Designing a minibinder for a Paraglaciecola YqcC family protein

The target is a YqcC family protein from Paraglaciecola: MPCRYKEVEVLLKKLEKQMTLALLWSDAPPSDVDLNSQAPFACDKIPFEHWLQFIFIPKMTMVVNSRNSLPQNLLLMPMAEQSFLGRSHLSKVLLVIAEIDRWFECFSRESRV

The starting binder is: MEELIERLSELLSGYSALWFWDDNGEITEVELAGRVPKEKREEVERLIREIKERWKSEAELIIALFAEDDPGKPEEIYVIRRRR

Predicted structure:
């Protein structure tokens, strides 16, 4: 597995771990209708933590496993901060999201060269 | 087209983005969210109309705009596809 895909895999596992420790990881998936939201981040149908668990992580895992093109121009922290406002127990989840944003910022810059 | 989105990102606060690409280097989906400062609302609306007219990508561009002081639910959602 190329180094960049392994690094993304590590970040996704960190995100799952911190979400689990913060009690955000749910056993009850949203309905298919809610998962098929036409809004960015499914923001009209599901909370951001469910978008992370049931849409973002699975989609990114598929990209890693298939070695498909990684997304660019990824910036999640503002949506995460907005969604987690007032929930201070989620600070370690936010730290991992910041790591993800920094990783993809670096990746996007290197890919332009 | 990336220029139009960059202009939009400069007008919004709390801007988040996620761009997906296929294996041929073509964008397949662009997801954007941000809050609209009250003083920027008219300019954002004009830019959205310009984007709708000039979006030439096969990708779907989806945009959620939130109120500056109420981030709970989006005020507006735009789904933009290539004009034919």
């Amino acid at each position: 597995m190329p180094c960049r895909y392994k690094e993304v895999e590590v970040l996704l596992k960190k995100l799952e771990k911190q979400m689990t420790l913060a009690l955000l990881w749910s056993d009850a998936p949203p309905s298919d209708v809610d998962l098929n939201s036409q809004a960015p981040f499914a923001c009209d149908k599901i909370p951001f933590e469910h978008w992370l668990q049931f849409i973002f992580i699975p989609k990114m895992t598929m990209v890693v496993n298939s070695r498909n093109s990684l997304p660019q121009n990824l910036l999640l922290m503002p949506m995460a901060e907005q969604s987690f406002l007032g929930r201070s127990h989620l600070s370690k989840v936010l730290l991992v999201i910041a790591e993800i944003d920094r990783w993809f910022e670096c990746f996007s810059r290197e890919s332009r060269v | 087209m990336e220029e139009l989105i960059e202009r939009l990102s400069e007008l919004l606060s709390g801007y988040s983005a996620l761009w997906f690409w296929d294996d041929n280097g073509e964008i397949t989906e662009v997801e954007l969210a941000g809050r609209v400062p009250k003083e920027k609302r008219e300019e954002v609306e004009r830019l959205i109309r310009e984007i709708k007219e000039r979006w030439k990508s096969e990708a779907e561009l989806i945009i959620a705009l939130f109120a500056e002081d109420d981030p709970g639910k989006p005020e507006e959602i735009y789904v933009i596809r290539r004009r034919r």

All structures and effects described here come from computation, not experiment.

Problem 1. Binder loop residue S16 touches target F41 and hydrogen-bonds to the backbone of target L75 and M79. In strand 3, I62 rests on target A39 and P40. What does S16D/I62M do?

Solution. Predicted affinity decreases, so the starting design remains the current lead. D16 loses the bond to target L75, and M62 trades target A39 for Q38. Aspartate cannot donate a hydrogen bond as serine's hydroxyl does, which may contribute.

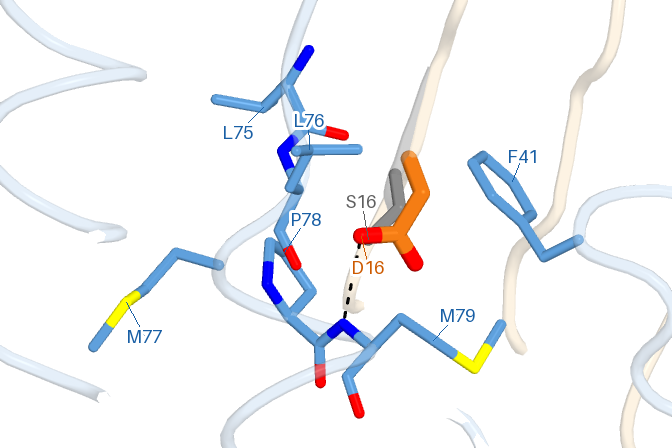
S16D, with the old side chain gray, the new one orange, and target residues including F41, L75 and M79 blue. Here and below, any dashes link polar atoms that lie close in one sampled model; some don't hold up in repeat predictions, and the text doesn't count them.

Problem 2. In strand 3, E60 grazes target Q38, while F66 lies against target C43 and M79. How does E60D/F66Y fare?

Solution. It is strongly disfavored by the calculation. No reliable binding arrangement emerges, so contacts cannot explain why.

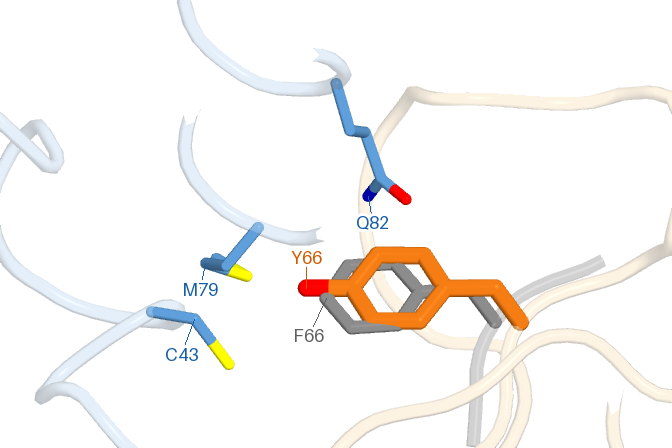
F66Y with target C43, M79 and Q82.

Problem 3. S16 bonds to the target backbone, and W21 in strand 1 covers target P71 and Q72. What follows from S16M/W21S?

Solution. The design ranks far lower. M16 touches target F41, L76 and M79 without serine's bonds, while S21 bonds to target Q72 but leaves P71. Either loss could matter.

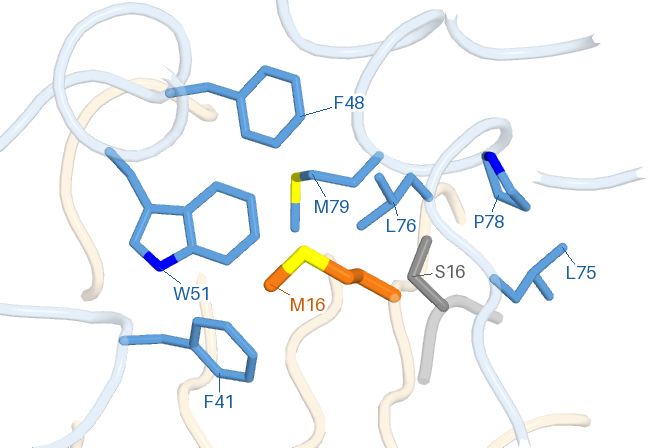
S16M with target F41, L75, L76 and M79.

Problem 4. A33 in strand 2 touches only target F41, and I62 meets target A39 and P40. What about A33W/I62K?

Solution. Predicted affinity increases, making this the current lead. W33 spans target F41, P78, M79 and Q82, while K62 lies along target Q38 and P40. The indole plausibly covers nonpolar surface beyond alanine's reach, though this round does not separate the substitutions.

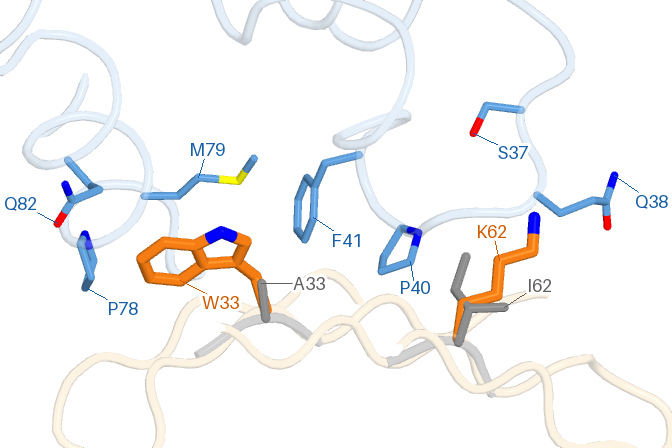
A33W/I62K with target Q38, P40, F41, P78, M79 and Q82.

Problem 5. In strand 1, W19 pairs its backbone with target Q72 and touches N73, while the D22 backbone bonds to target S69. What does W19I/D22V change?

Solution. It outperforms the current lead in silico and replaces it. The binder shifts: I19 settles among target F41, F56, P71 and L74, and V22 meets target S69 and Q72. The strand appears to slip by one residue, with I19 taking over the hydrophobic role of binder L18. S16 gives up its bonds to the target.

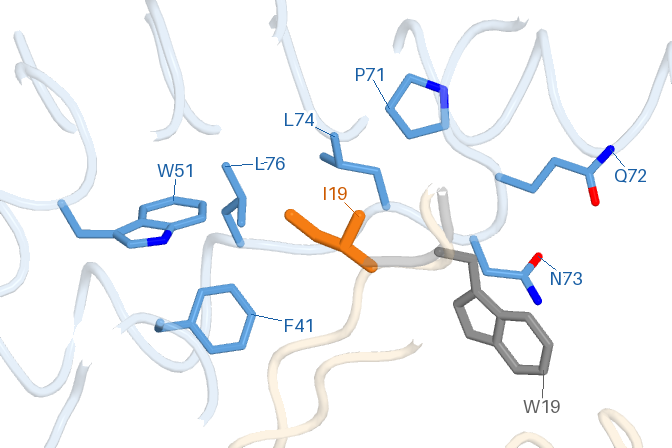
W19I with target F41, P71, Q72, N73 and L74.

Problem 6. E6 in helix 1 bonds to target N73 and forms a salt bridge with target R112. I19 occupies the hydrophobic patch, and I63 in strand 3 skims target P40. How does E6N/I19F/I63W compare?

Solution. It is predicted to be very damaging. N6 loses both polar links, F19 keeps isoleucine's partners, and W63 stays peripheral. Lost charge pairing or crowding by the larger rings could be responsible.

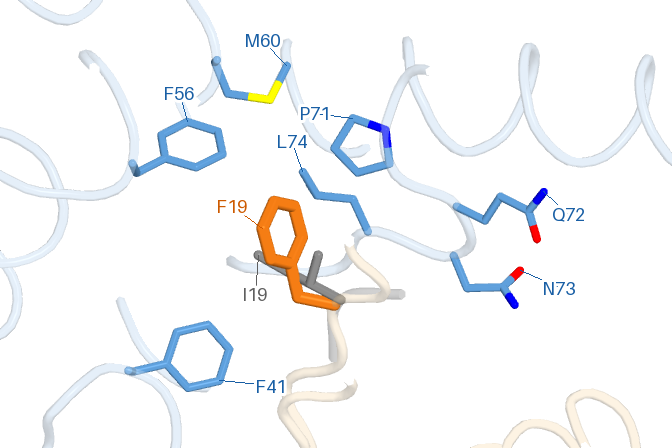
I19F with target F41, F56, P71 and L74.

Problem 7. In strand 2, I27 brushes target Q72, and W33 now covers target F41, C43, M79 and Q82. Where does I27S/W33Y rank?

Solution. It ranks lower. Y33 retains only target F41 and M79, S27 has no lasting contact, and the starting backbone bonds return. The smaller ring may support the shifted arrangement less well, although S27 could also contribute.

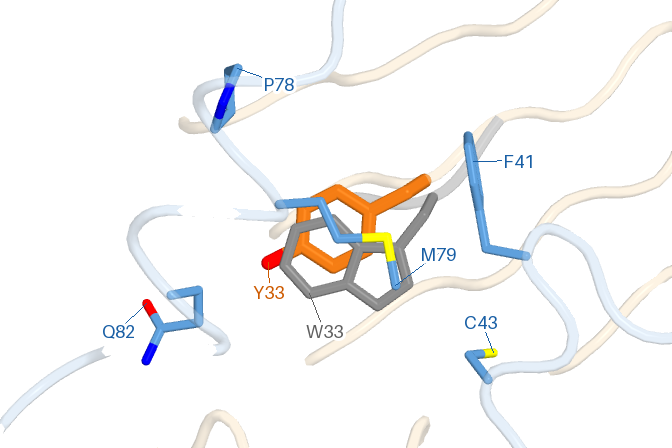
W33Y with target F41, C43, M79 and Q82.

Problem 8. L18 touches target N73 and pairs with the target L75 backbone. I27 grazes target Q72, and R35 in strand 2 bonds to target Q82. What happens with L18T/I27L/R35D?

Solution. Predicted affinity decreases sharply, and the binder cannot be placed with confidence. Aspartate may be too short to reach target Q82, but no contacts are available to check this.

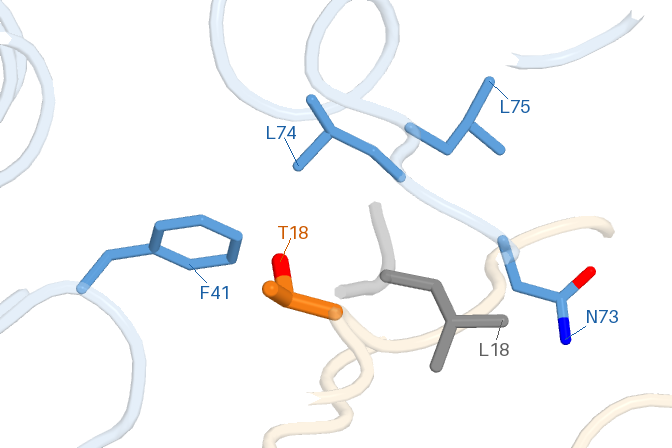
L18T with target F41, N73, L74 and L75.

Problem 9. S16 now only skims target L75 and P78, while A64 in strand 3 sits against target P40. What is the effect of S16F/A64L?

Solution. The calculation strongly disfavors it. F16 reaches target L75, but L64 loses target P40 and binder A17 leaves target F41. One or both positions may lack room for a large side chain.

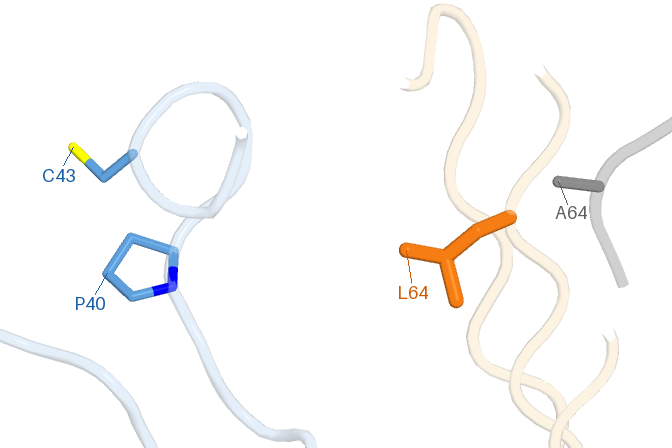
A64L with target P40 and C43.

Problem 10. I19 sits in the hydrophobic patch, and the binder's own loop residue P71 brushes target Q82. How does I19Y/P71M perform?

Solution. It underperforms badly in silico. Y19 leaves the patch for target Q72 and N73, as in the starting arrangement, and M71 finds no stable partner. Burying tyrosine's hydroxyl is probably costly, since phenylalanine stays in the patch.

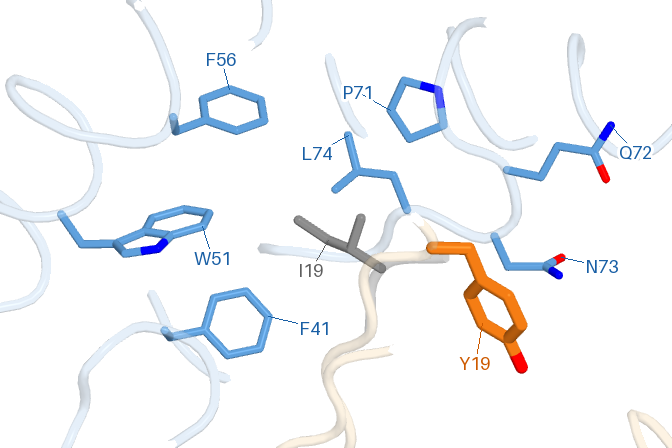
I19Y with target F41, F56, Q72 and N73.

Problem 11. E6 links to target N73 and R112, and A17 in strand 1 nestles against target F41 and M79. What comes of E6N/A17I?

Solution. Predicted affinity decreases. N6 disengages, I17 takes over backbone pairing with target L75, and I19 loses target F41. Isoleucine may not fit alanine's space, pushing the strand back to its earlier alignment.

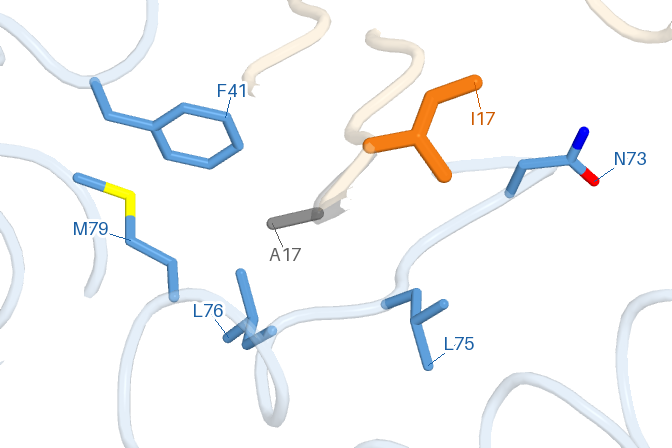
A17I with target F41, L75 and M79.

Problem 12. F20 in strand 1 pairs with the target Q72 backbone and touches N73, while K62 lies along target Q38, A39 and P40. What does F20V/K62R do?

Solution. It is predicted to be tolerated, without displacing the current lead. V20 pairs with both target Q72 and N73, and R62 bonds to the target S37 backbone. Hydrogen bonds lost from binder E6 and R35 may offset these gains.

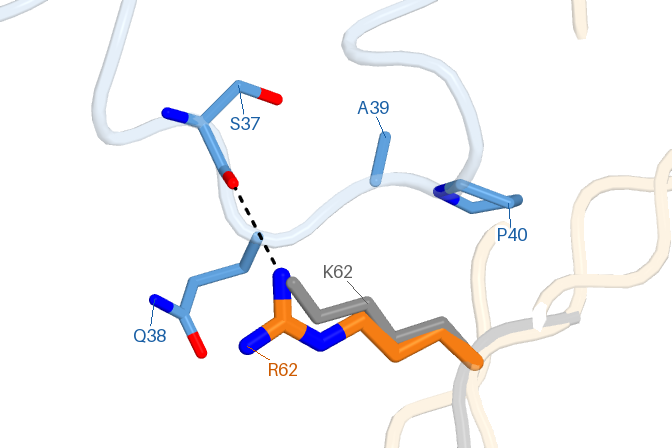
K62R with target S37, Q38, A39 and P40.

Problem 13. I19 contacts target F41, F56, P71 and L74, and D23, further along strand 1, bonds to target N68. How does I19K/D23N fare?

Solution. It ranks far lower. The binder shifts, K19 moves to target Q72 and N73, and N23 hardly reaches target N68. The hydrophobic patch likely excludes a charged side chain.

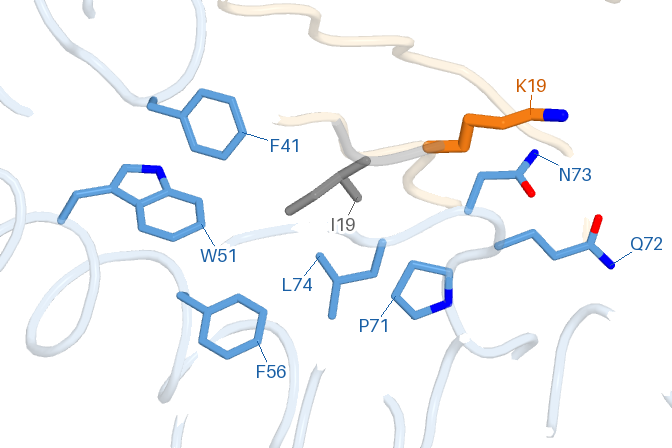
I19K with target F41, F56, Q72 and N73.

Problem 14. The backbone of binder loop residue N24 bonds to target N68, and E29 in strand 2 forms a salt bridge with target K59. What about N24D/E29T?

Solution. The pair is disfavored by the calculation. Both interactions disappear. Short, neutral threonine cannot replace glutamate opposite lysine, which may explain part of the decline.

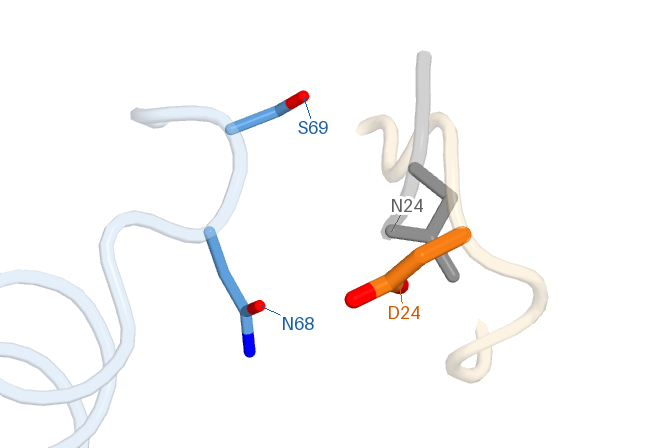
N24D with target N68 and S69.

Problem 15. Binder loop residue Y15 skims target P78, L18 meets target N73 and L75, and I27 grazes target Q72. Where does Y15R/L18M/I27V rank?

Solution. It ranks higher and becomes the current lead. R15 lies against target L75 and P78, M18 preserves leucine's contacts, and V27 has no consistent partner. Arginine's long aliphatic stem may add useful packing, but no substitution can be credited alone.

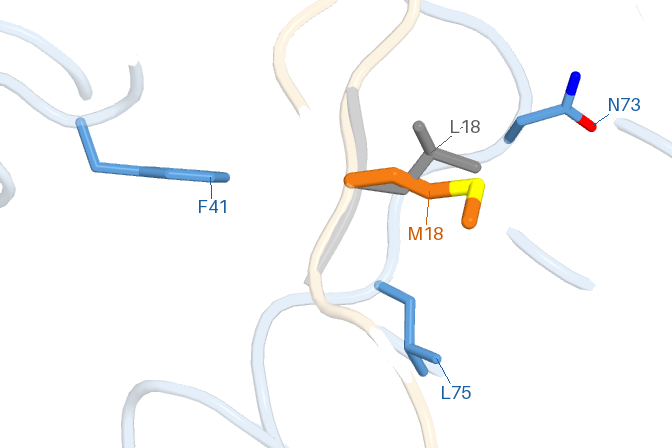
L18M with target F41, N73 and L75.

Problem 16. F20 runs alongside target Q72 and N73, whereas E76 in strand 4 makes no lasting target contact. What results from F20V/E76S?

Solution. Predicted affinity is essentially unchanged, and the current lead stays. V20 again adds a backbone bond to target N73, while binder E2 and M18 lose their contacts with that residue. S76 remains uninvolved. Position 20 seems not to need a ring.

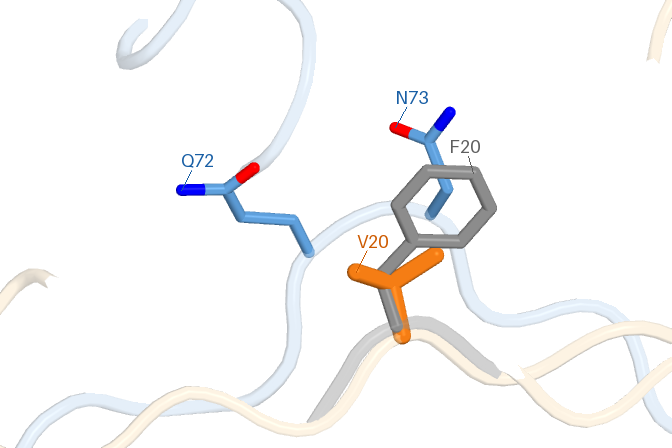
F20V with target Q72 and N73.

The best design carries Y15R/L18M/W19I/D22V/I27V/A33W/I62K, ranks far above the start and has a confidently predicted interface: MEELIERLSELLSGRSAMIFWVDNGEVTEVELWGRVPKEKREEVERLIREIKERWKSEAELKIALFAEDDPGKPEEIYVIRRRR

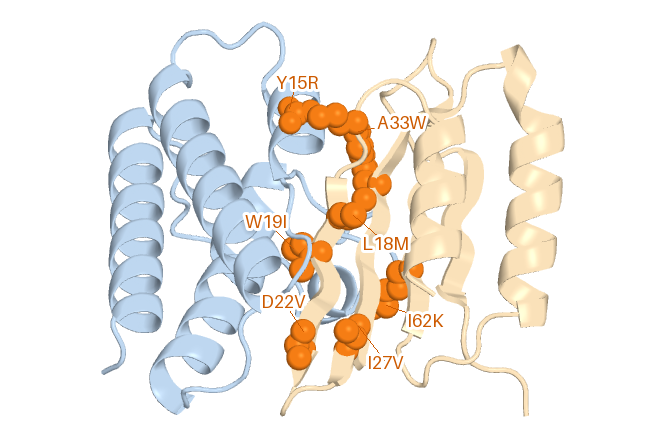
The final complex, with the target pale blue, the binder pale orange and the substituted side chains as orange spheres.

The predictions favor a binder strand that pairs through positions 18 and 20 with the backbone of target L75 and Q72. This places a small A17 against target F41 and M79, an aliphatic I19 among target F41, F56, P71 and L74, and a broad W21 over target F56, K59, M60 and P71. Nearby, they favor tryptophan at 33 across target F41, P78, M79 and Q82, a long side chain at 15, and lysine or arginine at 62. Binder A64 and F66 cover target P40 and C43, while D23, E29 and R35 supply polar links to target N68, K59 and Q82, respectively.

The calculations argue against tyrosine or lysine at 19, added bulk at 16, 17 or 64, smaller residues at 21 or 33, and removal of those polar links. Because every round combines substitutions, these preferences remain inferences.